The target is a flavin reductase like domain-containing protein. Its binding site is a largely hydrophobic patch of strands, bordered by loops that include both ends of the chain.

Target sequence: MFPTGVVAVCAMDEGKPVGMAVNSFSSVSLEPALVSVCVANTSSTWPRLKKSANIGLSVLGADQESLSRKLSSRHGDRFEGVEWTVNDDGALFIEGATLWLDCRVHDQLRGGDHEIILFEVLQSHLFPQVPPLVFHQSKYLGLAHAS

The starting binder, a helical miniprotein of 85 residues: GGYELYQAIVYMQLQIIVLQLMVALNAPPEDFYRLARDFDEEADEAERLVERDVDDEDEAREYREYIEMMRRKVDRLRRIVDRRN

Modelled complex:
């Protein structure tokens, strides 16, 4: 099994930021440009996100492990202290990330207890000076966890 | 230590997504070729890190095969851009 990045999937919903963290992010297609994430059928966050015309995918930076944990929290304000920006179409992006993708839902496929969401990528912005947060073997890795 | 290798692998995955988008949106070819060269350098570094840091022969082979698969994806994209220009 190979390491992955961690992606914050975020949008504005009725004036409030909404989002969740995933590590099941894959490139799928060249034409159209598609990426995929897997979302548990029990997610209370995904139904809110999919109401937005556009959804922002932010590949988190190496120093954003605590933010990733906040986006998985069941209690409190997931976005307290989080710096973000939103575009006119509702896609919300996390500041400090290594890659922003402005996306819209292309398709949603049932896969048992999960759904595979296919996002069409409309624009991207790579921040090459920001190293990515690594998720591997069910744990986050950063400079503090380097062997 | 595998942290530097893991980080390189993740970054290569992201570079491929951006390269794919550049092809899909018919971005200026020089922008594509610049990032493709950056990818090649990252792949070279990842291969060095496998040799340096991965002791298990089966695991090292798996990483080298994965890196080669990613190179093939970029090569395919490069051929598309070459034909356009």
């Amino acid at each position: 099994m190979f390491p992955t990045g961690v992606v914050a999937v975020c949008a504005m919903d009725e004036g409030k930021p909404v989002g969740m963290a995933v590590n099941s992010f894959s490139s799928v297609s060249l034409e159209p440009a598609l990426v995929s994430v897997c979302v548990a059928n029990t997610s209370s966050t995904w139904p809110r996100l999919k109401k937005s015309a556009n959804i922002g995918l932010s590949v988190l930076g190496a120093d954003q492990e605590s933010l990733s944990r906040k986006l998985s929290s069941r209690h409190g304000d997931r976005f307290e202290g989080v710096e973000w920006t939103v575009n006119d179409d509702g896609a919300l992006f996390i500041e400090g990330a290594t890659l922003w993708l402005d996306c819209r839902v292309h398709d949603q496929l049932r896969g048992g207890d999960h759904e595979i969401i296919l996002f069409e990528v409309l624009q991207s912005h790579l921040f090459p000076q920001v190293p990515p947060l690594v998720f591997h073997q069910s744990k986050y890795l950063g400079l503090a966890h380097a062997s | 230590g595998g942290y530097e290798l893991y980080q390189a692998i993740v970054y290569m995955q992201l570079q491929i997504i951006v390269l794919q988008l550049m092809v899909a949106l018919n971005a200026p070819p020089e922008d594509f070729y610049r990032l493709a060269r950056d990818f090649d350098e990252e792949a070279d570094e990842a291969e060095r890190l496998v040799e340096r840091d991965v002791d298990d022969e089966d695991e090292a082979r798996e990483y080298r095969e994965y890196i080669e698969m990613m190179r093939r994806k970029v090569d395919r994209l490069r051929r598309i851009v070459d034909r356009r220009n």

Every structure and outcome here comes from computation, not from a laboratory measurement. Each variant is built on the current lead, the best design so far.

Binder Val10, in helix 1, rests against target Pro3, Thr4 and Pro132. Does changing valine 10 to leucine tighten or loosen predicted binding?

Result: It loosens it greatly. Leucine reaches target Gly5 and Val134 but leaves Pro3, and binder Gln13 loses its hydrogen bond to the Pro3 backbone. The larger side chain probably crowds a snug spot.

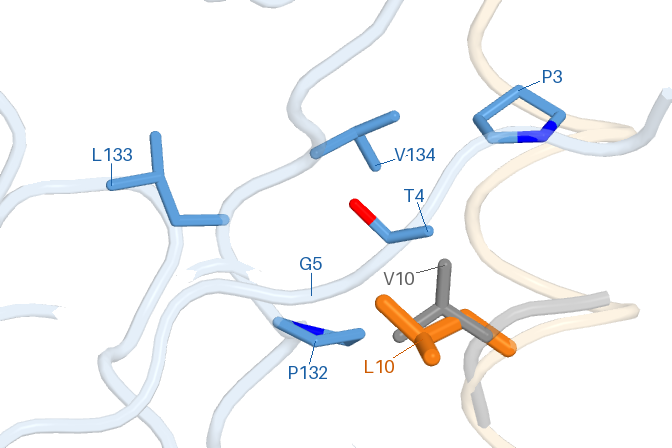
Valine 10 to leucine near target Pro3, Thr4 and Pro132, with the old side chain gray, the new one orange and target residues blue. Dashes in these pictures mark polar contacts in a single prediction; the description keeps to bonds found in a majority of the models.

Binder Gly1 has no steady contact, Tyr3 lies against target Val134, Leu141, Gly142, Leu143 and Ala146, and Leu77 meets target Leu30. Is changing glycine 1 to tyrosine, tyrosine 3 to glutamine and leucine 77 to phenylalanine bad news?

Result: Yes, predicted binding weakens. Tyr1 finds no steady partner, Phe77 keeps target Leu30, and Gln3 only grazes the target's tail. Losing the Tyr3 ring is a plausible cause, though not an isolated one.

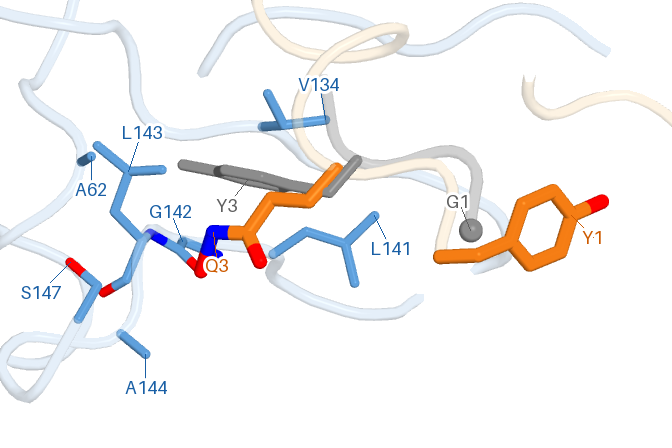
Tyrosine 3 to glutamine and glycine 1 to tyrosine, with target Val134, Leu141 and Leu143.

Binder Gln20 hydrogen-bonds to target Ser27 and touches Leu30, while binder Leu25 and Glu62 brush target Leu122 and Phe2, respectively. How does a variant changing glutamine 20 to arginine, leucine 25 to alanine and glutamate 62 to aspartate compare with the current lead?

Result: Its predicted affinity is a close match, and the lead stays. Arg20 and Asp62 keep the old contacts, which may explain the tie, although Ala25 has no steady partner and binder Ile17 and Leu21 lose some packing.

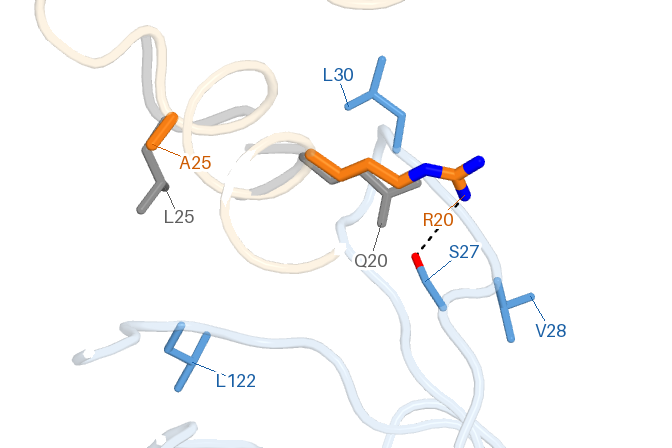
Glutamine 20 to arginine and leucine 25 to alanine, with target Ser27, Leu30 and Leu122.

Binder Glu62, in helix 3, only skims target Phe2. Does glutamate 62 to aspartate alone make binding tighter or looser?

Result: Neither, by prediction, so it is not kept. Asp62 skims target Met1 and Phe2, and a shorter side chain with the same charge probably matters little at this edge.

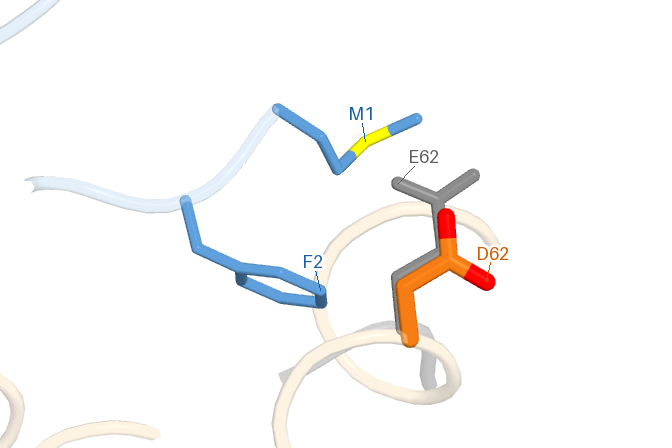
Glutamate 62 to aspartate beside target Met1 and Phe2.

Binder Leu21, in helix 1, sits against the target strand carrying Val121, Gln123 and Ser124. Is leucine 21 to glutamine bad news?

Result: No, it is good news for predicted binding, and this becomes the current lead. Gln21 still touches target Val121 and Gln123 and adds a hydrogen bond to Ser124. An amide seems to suit this partly polar patch better than a hydrocarbon does.

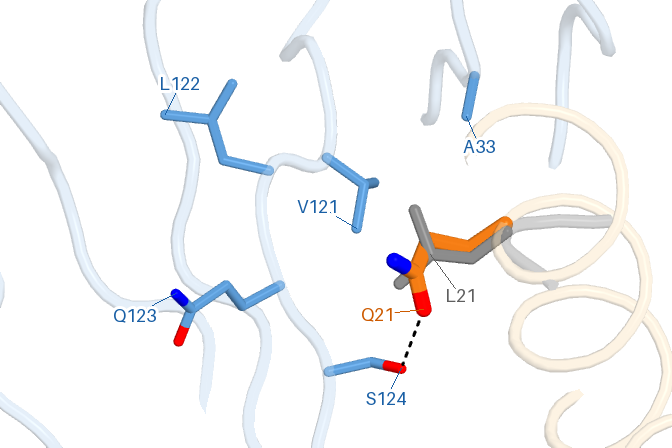
Leucine 21 to glutamine beside target Val121, Gln123 and Ser124.

With Gln21 in place, binder Val10 still nestles against target Pro3, Thr4 and Pro132. How does valine 10 to leucine compare now?

Result: Its predicted affinity falls far short of the lead's. Leucine again trades target Pro3 for Gly5 and Val134, and the binder's Gln13 hydrogen bond disappears. Binder Tyr63 also loses target Pro3, reinforcing the idea that extra bulk dislodges this loop.

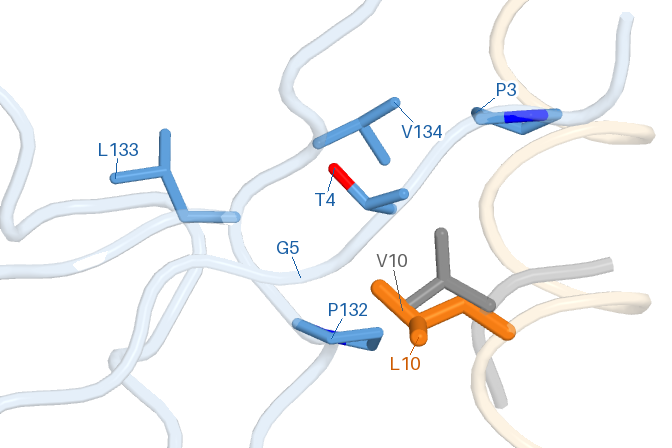
Valine 10 to leucine among target Pro3, Gly5, Pro132 and Val134.

Binder Glu62 still makes only glancing contact with target Phe2. Does glutamate 62 to aspartate tighten or loosen this lead's grip?

Result: Neither; it is predicted to bind about as well and is left behind. Asp62 sits more firmly against target Phe2, with no evident benefit.

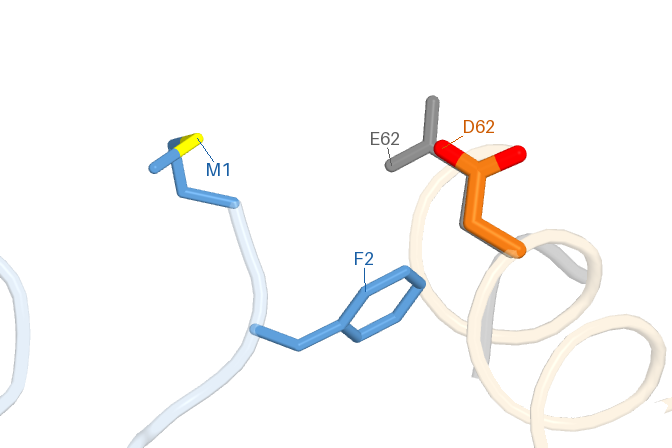
Glutamate 62 to aspartate, with target Met1 and Phe2.

Next door, binder Tyr63 leans on target Phe2 and Pro3. Is tyrosine 63 to leucine bad news?

Result: Yes, modelled binding is weaker. Leu63 keeps target Phe2 but loses Pro3, and contacts gained by binder Gln7 and Val10 do not compensate. Aromatic rings stack well on proline, which may be what leucine lacks.

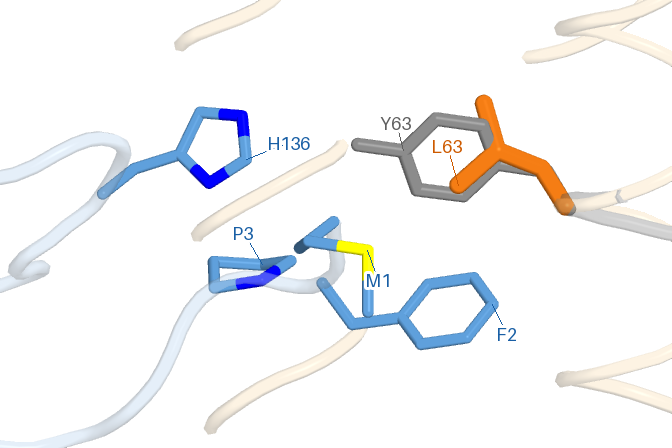
Tyrosine 63 to leucine near target Phe2, Pro3 and His136.

Back in helix 1, binder Gln20 hydrogen-bonds to target Ser27 and lies against Leu30. How does glutamine 20 to alanine compare with the current lead?

Result: It outperforms the lead in predicted affinity and replaces it. Ala20 gives up the hydrogen bond but keeps target Leu30. Binder Ile17 now reaches target Ser27, Tyr3 reaches target His145, and Lys73 replaces Val23 against target Leu30. A small side chain may let its neighbours settle closer, and a hydrogen bond can be worth little when water offers an alternative.

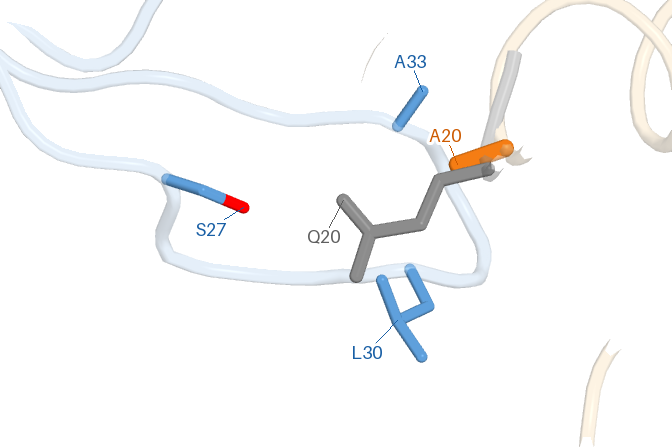
Glutamine 20 to alanine beside target Ser27, Leu30 and Ala33.

Binder Gln7 grazes target Ala62, Pro131, Pro132 and Val134, Tyr11 touches target Leu126, and Ala24 has no steady partner. Do glutamine 7 to valine, tyrosine 11 to methionine and alanine 24 to serine together tighten or loosen binding?

Result: They tighten predicted binding, and all three carry forward. Val7 and Met11 both settle on target Pro132, while Ser24 brushes target Leu30, Pro32 and Ala33. Hydrophobic cover for Pro132 is a likely benefit, but no single change can take the credit.

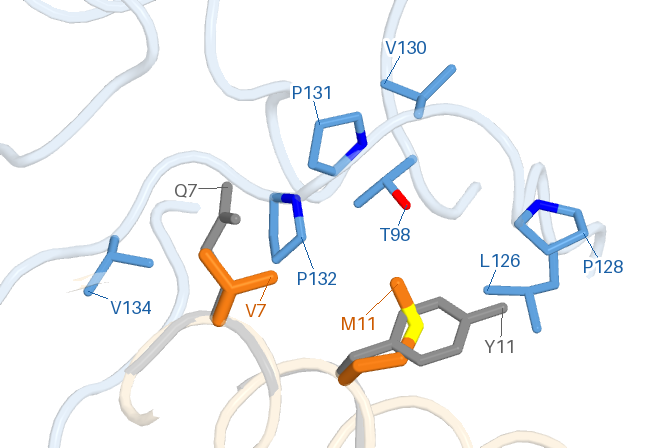
Tyrosine 11 to methionine and glutamine 7 to valine near target Leu126, Pro131 and Pro132.

Binder Tyr3 now touches target Leu141 and Gly142, Leu14 sits on target Val59 and Leu99, and Arg76 meets target Leu30. Is changing tyrosine 3 to aspartate, leucine 14 to isoleucine and arginine 76 to proline bad news?

Result: Yes, predicted affinity drops. Asp3 retains only target Leu141, Ile14 adds target Pro132, and Pro76 has no steady contact. Binder Lys73 and Ile80 also lose their partners, so proline may be distorting helix 3, though the other changes could contribute.

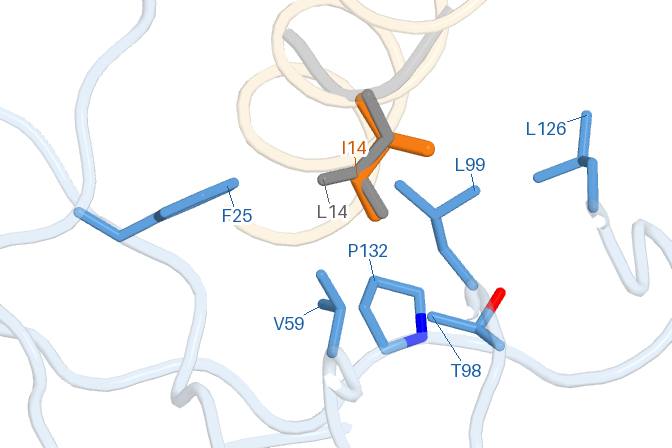
Leucine 14 to isoleucine among target Val59, Leu99 and Pro132.

The lead keeps Tyr3 on the target's tail, Leu14 on its Val59 and Leu99, and Arg76 on its Leu30. How does a variant changing tyrosine 3 to arginine, leucine 14 to lysine and arginine 76 to lysine compare?

Result: It falls far short in predicted affinity. Arg3 and Lys76 make only faint contacts, while Lys14 stays on the hydrophobic patch and hydrogen-bonds to target Thr98. Burying a charge probably costs more than that bond repays, but the changes are not separated.

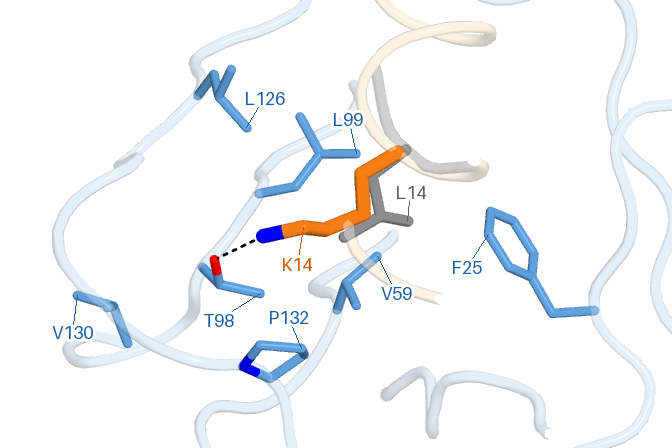
Leucine 14 to lysine among target Val59, Thr98 and Leu99.

Binder Glu45, in helix 2, has no lasting contact with the target. Does glutamate 45 to arginine make binding tighter or looser?

Result: Neither, in the prediction, and the lead stands. Binder Leu14 picks up target Thr98, but Arg45 stays off the interface, probably explaining why reversing its charge matters so little.

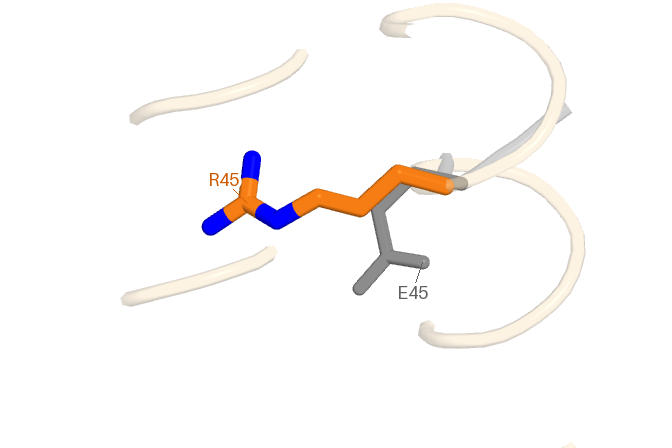
Glutamate 45 to arginine, with no target residue close enough to draw.

Binder Ile80, in helix 3, rests against target Glu31. Is isoleucine 80 to lysine bad news?

Result: It is neither good nor bad for predicted binding, and is not adopted. Lys80 keeps the contact and forms a salt bridge with target Glu31, while binder Arg76 loses target Leu30. The two may cancel, or water may blunt the bridge.

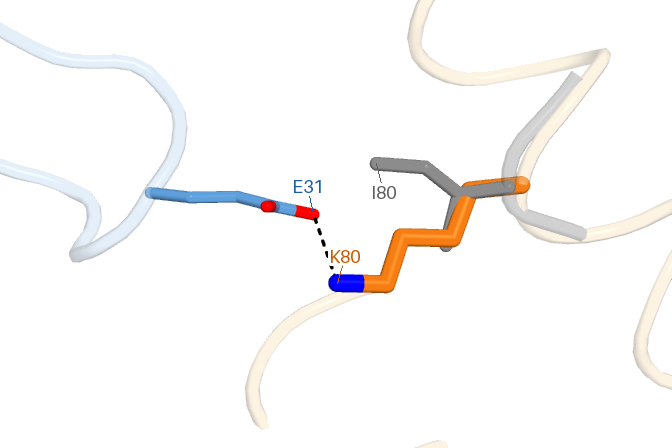
Isoleucine 80 to lysine beside target Glu31.

Binder Leu14 covers target Val59 and Leu99. How does leucine 14 to methionine, on its own, compare with the current lead?

Result: It matches closely in predicted affinity, so leucine stays. Met14 also reaches target Thr98 and Pro132, but binder Val18 loses target Leu99. The patch seems to accept another hydrophobic side chain of similar size.

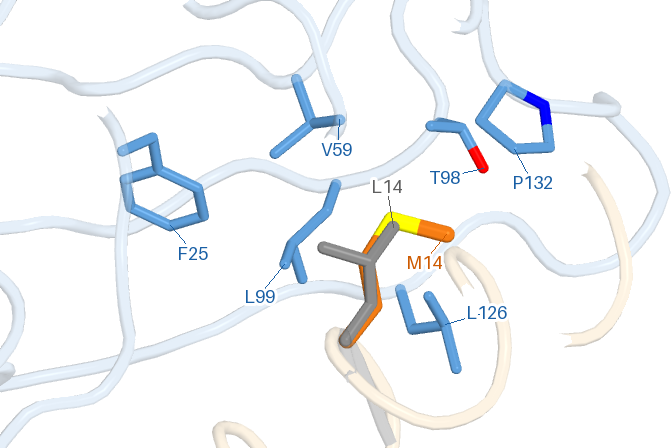
Leucine 14 to methionine among target Val59, Thr98, Leu99 and Pro132.

Binder Tyr3 touches target Leu141 and Gly142, and Ile17 sits among target Phe25, Ser27, Val35 and Leu101. Binder Gln21 meets target Val121 and Gln123 and hydrogen-bonds to Ser124. Do tyrosine 3 to lysine, isoleucine 17 to glutamine and glutamine 21 to tryptophan tighten or loosen binding?

Result: Predicted binding is much looser. Lys3 keeps only target Leu141. Gln17 hydrogen-bonds to target Ser27 but leaves Val35 and Leu101, which Trp21 now reaches without bonding to target Ser124. A polar group in a greasy pocket, a bulky neighbour and the missing tyrosine could all contribute.

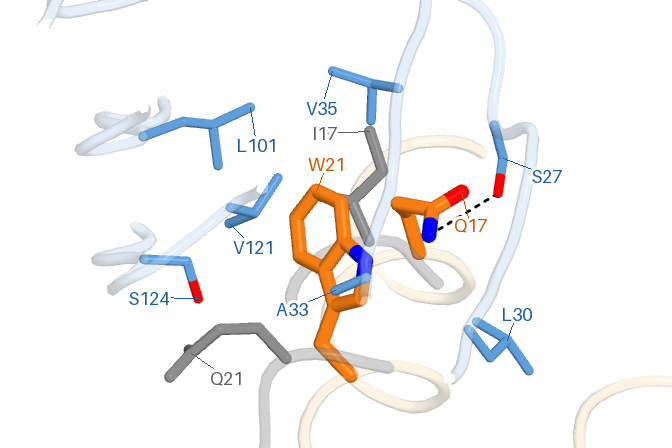
Glutamine 21 to tryptophan and isoleucine 17 to glutamine near target Ser27, Val35, Leu101 and Ser124.

The best design overall combines glutamine 7 to valine, tyrosine 11 to methionine, glutamine 20 to alanine, leucine 21 to glutamine and alanine 24 to serine. Its interface is confidently modelled, and it is predicted to bind far better than the starting binder.

Final sequence: GGYELYVAIVMMQLQIIVLAQMVSLNAPPEDFYRLARDFDEEADEAERLVERDVDDEDEAREYREYIEMMRRKVDRLRRIVDRRN

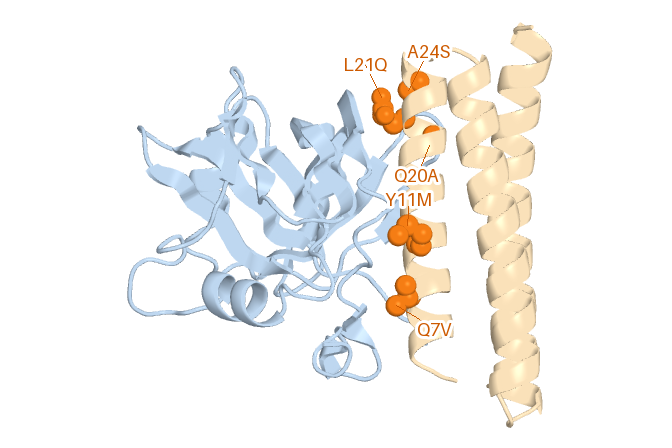
The whole final complex, with the target pale blue, the binder pale orange and side chains that differ from the start as orange spheres.

The predictions favor a binder whose first helix lays closely fitting hydrophobic side chains across the site: compact Val10 between target Pro3 and Pro132, leucine or methionine at 14 over target Val59 and Leu99, and Ile17 by target Phe25, Val35 and Leu101. They also favor a small alanine at 20 and a glutamine at 21 that can hydrogen-bond to target Ser124. Binder Val7, Met11 and Ser24 are supported only as a group.

Target Pro3 appears to be an anchor, held by the binder's Gln13 hydrogen bond and aromatic Tyr63. The clearest things to avoid are leucine's extra bulk at binder position 10 and losing the ring at 63. Combined changes also argue, less certainly, against replacing Tyr3, or placing a charge at 14, a polar group at 17, tryptophan at 21 or proline in helix 3. The changes tried at the peripheral positions 45, 62 and 80 make little predicted difference.